The target is a SpoVG family protein from Ignavibacteriota, possibly a single domain of it.

Target sequence: MTIERMFPINNENSKVKAFFDIKTQEGIIIKGFKIIEGANGLFASVPSTKAKDDKYYDDVVFPTKEMKDKLNEMALEAYNKNHSEK

Starting nanobody, numbered sequentially along the chain: QVQLQESGGGLVQAGGSLRLSCAASGHTSSISAMGWFRQAPGKEREFVGAIILDRGVTSYADSVKDRFTISRDNAKNTVYLEMNNLKPEDTAVYYCAAIAESGGVLNLRTDMDYWGQGTQVTVSS

Here is the predicted structure of the unmutated complex.
């Protein structure tokens, strides 16, 4: 699993820090991931859809903590490698 | 090969509004993002804002965030910059730009591959 593309968002006032897409080992491209600034630092957010109740529901599920941690590590490595602090 | 053509520039009084257009032609299927930059006399070119075309996600410079809006019409390969509440400090040549690469880390501020010729916006006080 690799980063297919990433668009860092250079806006200090935005909690969304990047948009990115992944490519699976099988070659499937999954679009619409985000890097978000949370209370405990940056994390990867999966593609999601806003329902009529204004809640977001995941369209891609990483079912284990280990899989989520690997996604986070990969996304943050790519983000930090190409993004410098202002 | 991608070509970008800006239009809609002109003279406007402070507090006024103006809409710029940027039409892309050529190998437009390769374009992943488009943006707007500006350069005032004696100043470096600065980022105004950009849009990621397939997701419609926008990002803006803080100086224009509440006054400028970027939108797209993917069927026409065109992006727009709607500028409201214009100030004399917004006077500049406005450039459209595009990223024609879809892989890797693509910085909306620094990685534009194609540029238009620019359109002058002048805001009188």
């Amino acid at each position: 699993m690799t980063i297919e593309r990433m668009f860092p968002i250079n806006n200090e006032n935005s909690k969304v820090k990047a948009f990115f897409d992944i490519k699976t080992q099988e070659g499937i491209i999954i679009k619409g991931f985000k890097i978000i600034e949370g209370a405990n630092g940056l994390f990867a957010s999966v593609p999601s859809t806003k329902a009529k109740d204004d809640k977001y529901y995941d369209d891609v599920v990483f079912p284990t903590k280990e899989m989520k941690d690997k996604l986070n590590e990969m996304a943050l490595e790519a983000y930090n490698k190409n993004h410098s602090e202002k | 090969q991608v070509q970008l053509q800006e239009s809609g520039g002109g003279l406007v009084q402070a507090g006024g509004s103006l809409r710029l257009s940027c039409a892309a032609s050529g190998h437009t299927s390769s374009i992943s993002a488009m943006g707007w930059f500006r350069q005032a006399p004696g100043k470096e070119r600065e980022f105004v804002g950009a849009i990621i075309l397939d997701r419609g996600v926008t990002s803006y410079a803080d100086s224009v965030k509440d006054r400028f809006t970027i939108s797209r019409d993917n069927a026409k390969n065109t992006v727009y910059l709607e500028m409201n509440n214009l100030k004399p400090e917004d006077t500049a040549v406005y450039y459209c730009a595009a990223i024609a690469e879809s892989g890797g880390v693509l910085n909306l501020r620094t990685d534009m591959d194609y540029w238009g010729q620019g359109t002058q916006v002048t805001v009188s006080s």

All the structures and outcomes here are computed predictions, and none was measured in an experiment.

With Gly103→Lys introduced in CDR3, the predicted affinity of the binder for the target rose. Glycine had only grazed Glu4 and Arg5 on a target strand, whereas lysine packed against Glu4. The binder's framework residue Asp62 also gained a hydrogen bond to the target's Asn11. A side chain at 103 probably supplied contact surface that glycine could not, and the lysine was carried forward.

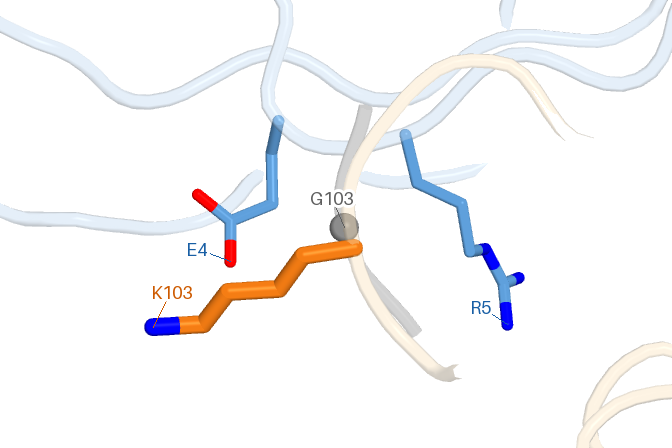
Gly103→Lys beside Glu4 and Arg5, with the old residue in gray, the new side chain in orange and the target's residues in blue. Only one of the repeated predictions is pictured each time, with dashes for its possible hydrogen bonds; only those that persist from model to model count as bonds in the text.

On the next prediction, Ser102→Gln + Leu108→Asn, both in CDR3, would make binding much weaker. Ser102 had lightly touched the target's Arg5, and Leu108 had rested against its Phe7. The variant could not be placed on the target with any confidence. Putting a polar amide where leucine had covered an aromatic ring may have been costly, but this trial could not separate the two substitutions. Both were dropped.

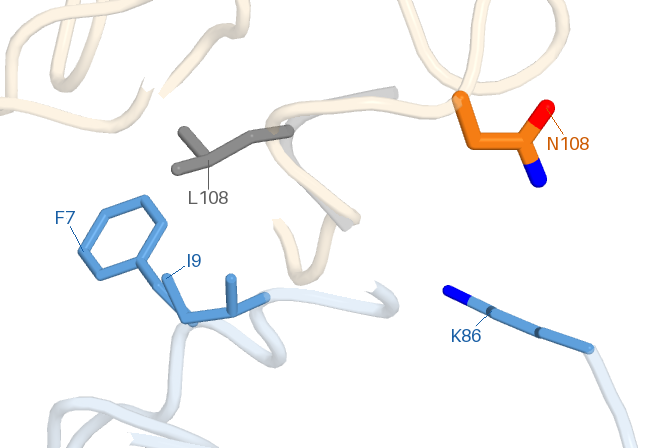
Leu108→Asn, laid onto the earlier design's pose, with the target's Phe7, Ile9 and Lys86.

When the binder took on Leu106→Ile in CDR3, its predicted engagement with the target was impaired. Leucine had packed against the target's Arg5 and Phe7 while forming a backbone-to-backbone hydrogen bond with Met6. Isoleucine kept the Met6 and Phe7 contacts but lost Arg5. Elsewhere, the binder's Ala33 came off Phe7, its Asp62 and Asn107 lost their hydrogen bonds to the target's Asn11 and Asn10, and its Lys103 came close to the target's like-charged Lys23. The two side chains are isomers, so shape was the likely issue, and leucine stayed.

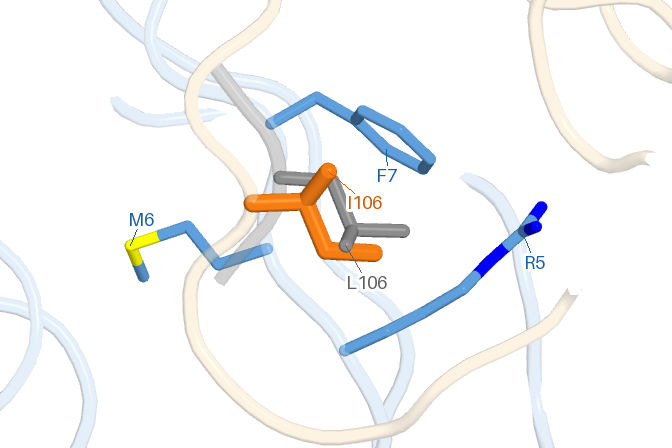
Leu106→Ile with the target's Arg5, Met6 and Phe7.

The Ser102→Tyr variant was predicted to bind far less tightly than the best design so far. This CDR3 serine had only brushed the target's Arg5, yet tyrosine left the binder without a reliable pose, so there were no new contacts to interpret. The small residue may have suited the loop's conformation, and it was retained.

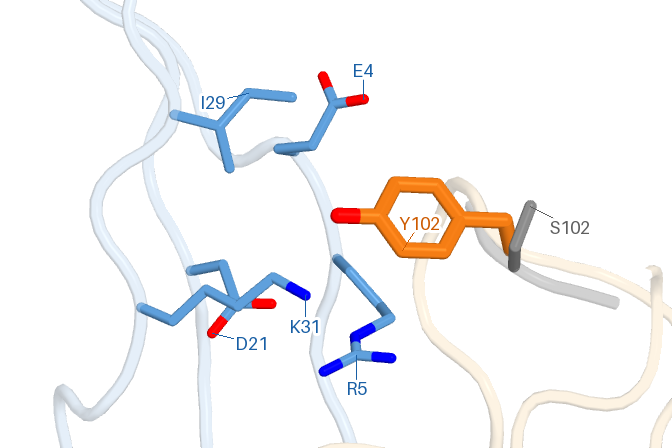
Ser102→Tyr with the target's Glu4, Arg5, Asp21, Ile29 and Lys31.

Next came Arg55→Leu + Glu101→Lys, which was predicted to help binding. In CDR2, Arg55 had made only glancing contact with the target's Arg5, Lys31 and Gly32, and leucine instead packed against Phe19. Position 101, in CDR3, had no consistent target contact before or after. The binder's Ser32 gained packing on the target's Phe7 and its Asp54 on Lys31, while it lost the contacts of Ala33 with Phe7, Ile52 with Phe19 and Asp62 with Asn11.

Exchanging a positive charge near other positive charges for a hydrophobic contact made chemical sense. Neither substitution was tried alone, however, so the gain belonged to the pair, and both were carried forward.

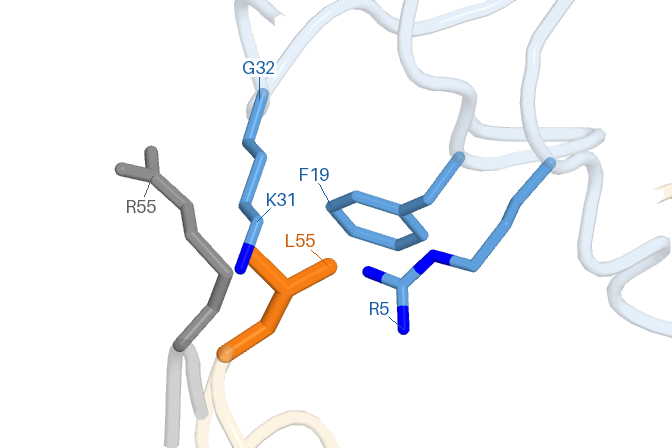
Arg55→Leu with the target's Arg5, Phe19, Lys31 and Gly32.

With Leu106→Gln in place, the modelled affinity fell. Glutamine preserved both the backbone hydrogen bond to the target's Met6 and the packing on Phe7, although the binder's Ser32 lost touch with that ring. A polar amide was probably a poorer partner for phenylalanine than leucine had been, even with similar contacts. The substitution was not kept.

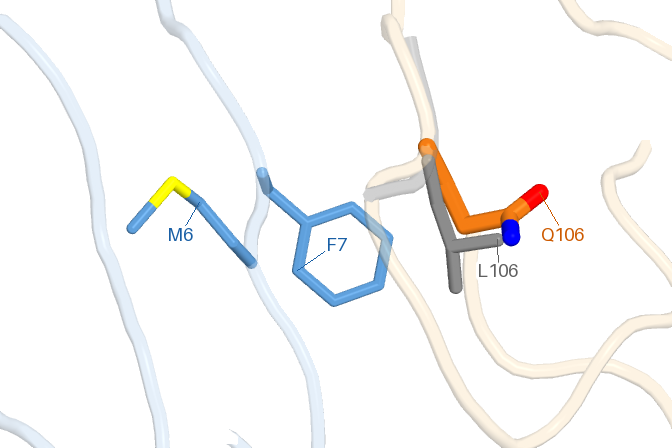
Leu106→Gln with the target's Met6 and Phe7.

According to the prediction, Asn107→Arg would make binding much weaker. In the best design so far, this CDR3 asparagine had only skimmed the target's Pro8 and Asn10. With arginine, no convincing binding pose emerged. A long, charged side chain may have been hard to accommodate between Leu106 and Leu108, the binder's neighboring contacts with Phe7, but without a pose that remained a guess. Asparagine stayed.

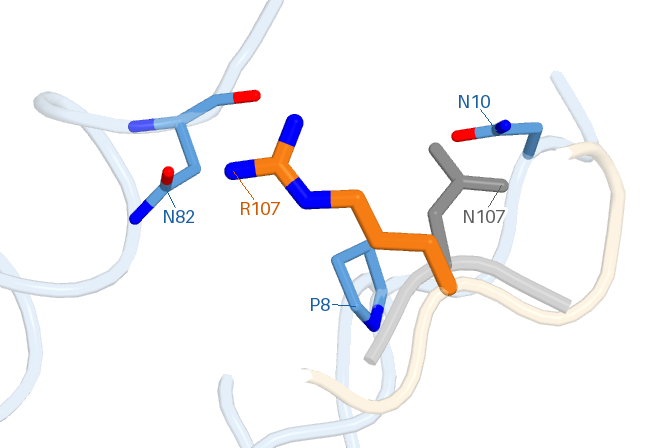
Asn107→Arg, laid onto the earlier design's pose, with the target's Pro8, Asn10 and Asn82.

When the binder took on Leu106→Tyr, its computed engagement with the target was severely impaired. Tyrosine still paired its backbone with the target's Met6 and packed against Phe7. The binder's Ser32 lost its Phe7 contact, and its Asp62 gained a hydrogen bond to the target's Asn13. These modest shifts did not explain so large a drop. Taken with isoleucine and glutamine, the result suggested that the site was sensitive to both shape and polarity, so leucine remained.

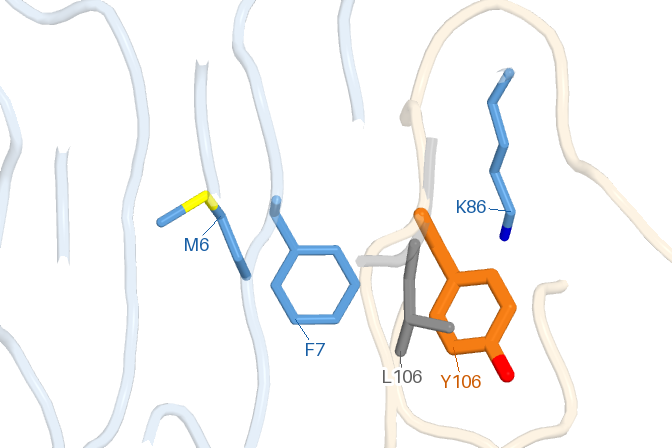
Leu106→Tyr with the target's Met6, Phe7 and Lys86.

In the model, the Ser32→Trp variant bound less tightly than the best design so far. This CDR1 serine had packed against the target's Phe7, and tryptophan reached both Phe7 and Arg5. The binder's Ala33 regained contact with Phe7 and its Val105 picked up the target's helical Ala78, but its Asp54 stopped packing on Lys31. The bulky ring may have disturbed the neighboring CDR2 fit enough to outweigh the added contacts, and it was discarded.

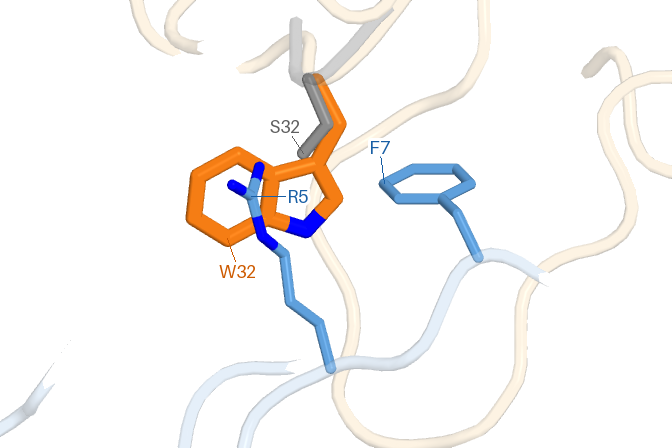
Ser32→Trp with the target's Arg5 and Phe7.

Then came Ser32→Tyr, which was predicted to hurt binding. Tyrosine packed against the target's Arg5 and gave up serine's contact with Phe7. The binder's Ser102 gained a backbone hydrogen bond to Arg5, and its Lys103 formed a salt bridge with Glu4 while also approaching the like-charged Arg5. Meanwhile, the binder's Asp54 lost its salt bridge to Arg5, and its Arg109 lost both packing and hydrogen bonding with the target's Asn10. Like tryptophan, a large ring here seemed to unsettle Asp54, and serine was kept.

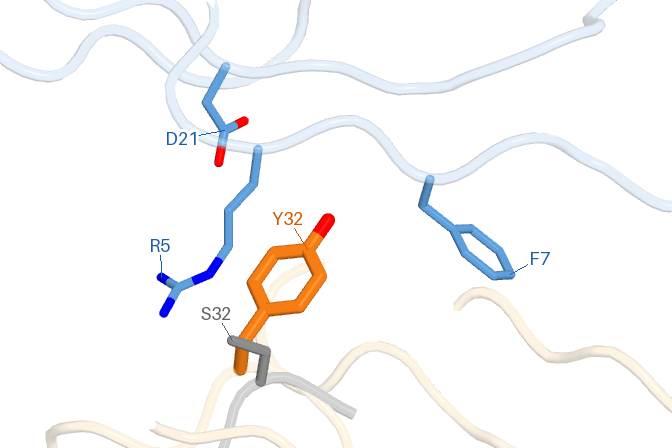
Ser32→Tyr with the target's Arg5, Phe7 and Asp21.

With Ser102→Tyr introduced again, now alongside Leu55 and Lys101, the predicted affinity fell, though less steeply than before. This time there was a pose. Where serine had barely reached the target's Glu4 and Arg5, tyrosine packed against both and hydrogen-bonded to Asp21. The binder's Asn107 also regained its hydrogen bond to the target's Asn10. These added contacts did not explain the decline, but tyrosine had now fared worse on both backgrounds, and serine stayed.

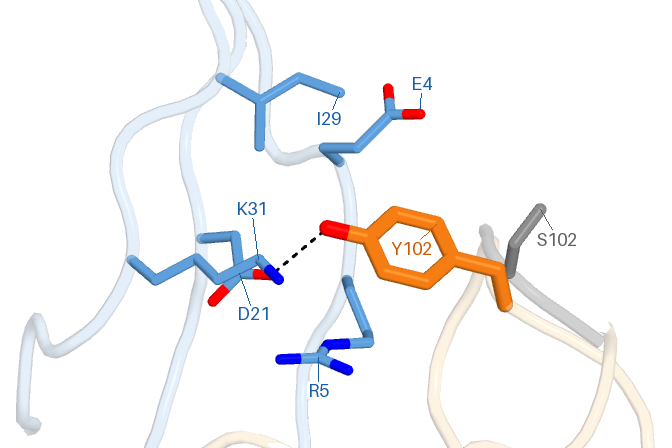
Ser102→Tyr with the target's Glu4, Arg5, Asp21, Ile29 and Lys31.

On the following prediction, Lys103→Thr would make binding about the same. Threonine packed against the target's Glu4 just as lysine had, despite being short and uncharged. This suggested that the earlier gain over glycine came from having a side chain there, with little need for positive charge. With nothing gained, lysine was kept.

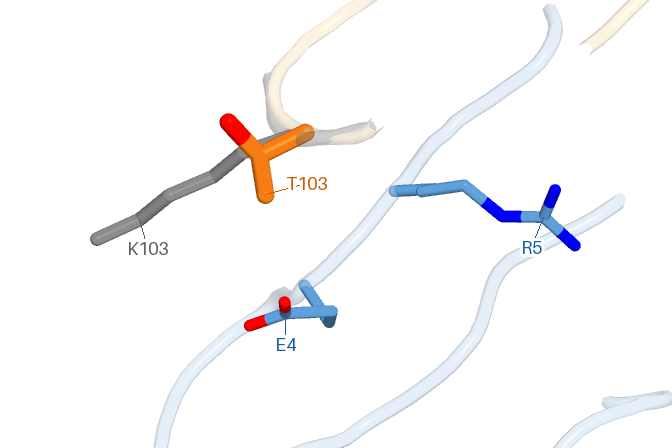
Lys103→Thr with the target's Glu4 and Arg5.

When the binder took on Lys103→Arg, its expected engagement with the target was essentially preserved. Arginine maintained the packing on the target's Glu4 and added a salt bridge to it. Surface ion pairs often gain little once the cost of shedding water is paid, which may have been the case here. Lysine again remained.

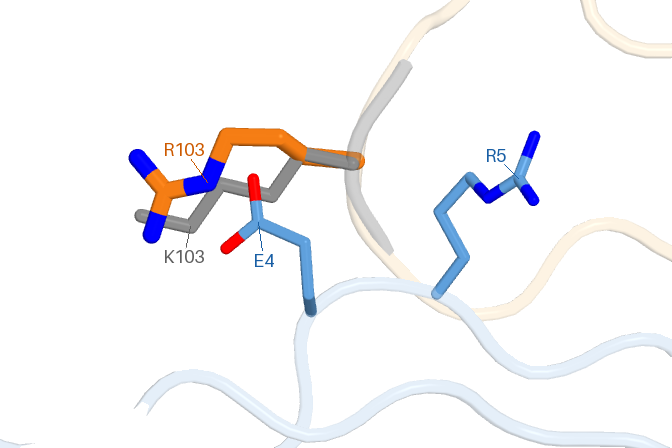
Lys103→Arg with the target's Glu4 and Arg5.

The Ser32→Asn variant was predicted to bind about as tightly as the best design so far. Asparagine kept serine's packing on the target's Phe7 and added a hydrogen bond to Arg5. In the binder's CDR3, Leu106 gained contact with Arg5 while Leu108 lost Phe7, so the changes may have offset each other. A compact polar residue was tolerated where the aromatics had fared worse, but it did not replace serine.

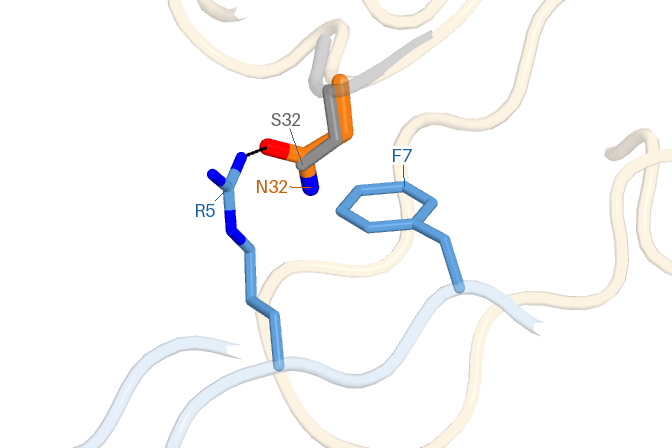
Ser32→Asn with the target's Arg5 and Phe7.

Next was Gly104→Arg in CDR3, which was predicted to hurt binding badly. Glycine had formed backbone hydrogen bonds with the target's Glu4 and Met6, in the manner of a strand joining a β-sheet. Arginine kept the Met6 bond and packed against Ile3, but the Glu4 bond disappeared, as did the packing of the binder's Lys103 on Glu4. Glycine's small size and flexibility probably let the two backbones sit close together, and it was retained.

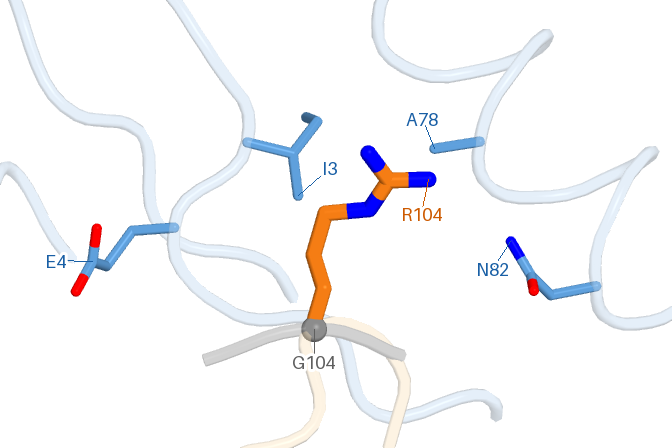
Gly104→Arg with the target's Ile3, Glu4, Ala78 and Asn82.

With Asp54→Glu introduced in CDR2, the predicted affinity rose. Glutamate kept aspartate's salt bridges to the target's Arg5 and Lys31, though not its packing on Lys31. The binder's Ser59 and the backbone of its Thr58 gained hydrogen bonds to the target's Asn11. On the other hand, its Ser32 and Arg109 lost their packing on Phe7 and Asn10, and its Asp62 came near the target's like-charged Glu12. The extra methylene may have let CDR2 settle toward Asn11 while still reaching the basic pair. This substitution was carried forward.

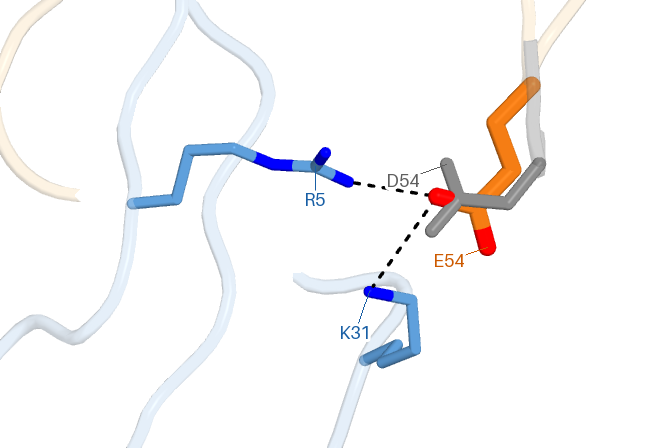
Asp54→Glu with the target's Arg5 and Lys31.

The best design overall combined Asp54→Glu + Arg55→Leu + Glu101→Lys + Gly103→Lys. It was predicted to bind far better than the starting nanobody, with moderate confidence in the modelled interface.

Final sequence: QVQLQESGGGLVQAGGSLRLSCAASGHTSSISAMGWFRQAPGKEREFVGAIILELGVTSYADSVKDRFTISRDNAKNTVYLEMNNLKPEDTAVYYCAAIAKSKGVLNLRTDMDYWGQGTQVTVSS

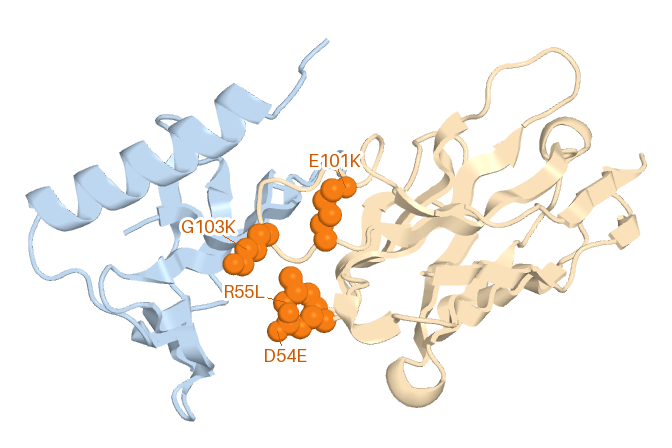
The whole final complex, with the target in pale blue, the binder in pale orange and the side chains that differ from the start as orange spheres.

For this target, the predictions favor a CDR3 that pairs its backbone with the Glu4–Met6 strand through the binder's Gly104 and Leu106. They also favor hydrophobic cover around that pairing, with the binder's Ile52, Leu106 and Leu108 on the target's Phe7, its Val105 against Met6, Pro8 and Asn82, and its Leu55 and Val57 on Phe19. Binder position 54 suits an acid, preferably glutamate, facing the target's Arg5 and Lys31, with Thr58 and Ser59 nearby to hydrogen-bond to Asn11. Position 103 benefits from a side chain against the target's Glu4, and lysine, threonine and arginine served about equally.

The predictions disfavor large aromatics at binder positions 32 and 102, arginine at 104 or 107, and isoleucine, glutamine or tyrosine in place of Leu106. Bulkier side chains often added contacts while lowering predicted affinity, so the models favor preserving the backbone pairing and the CDR2 salt bridges over filling more space.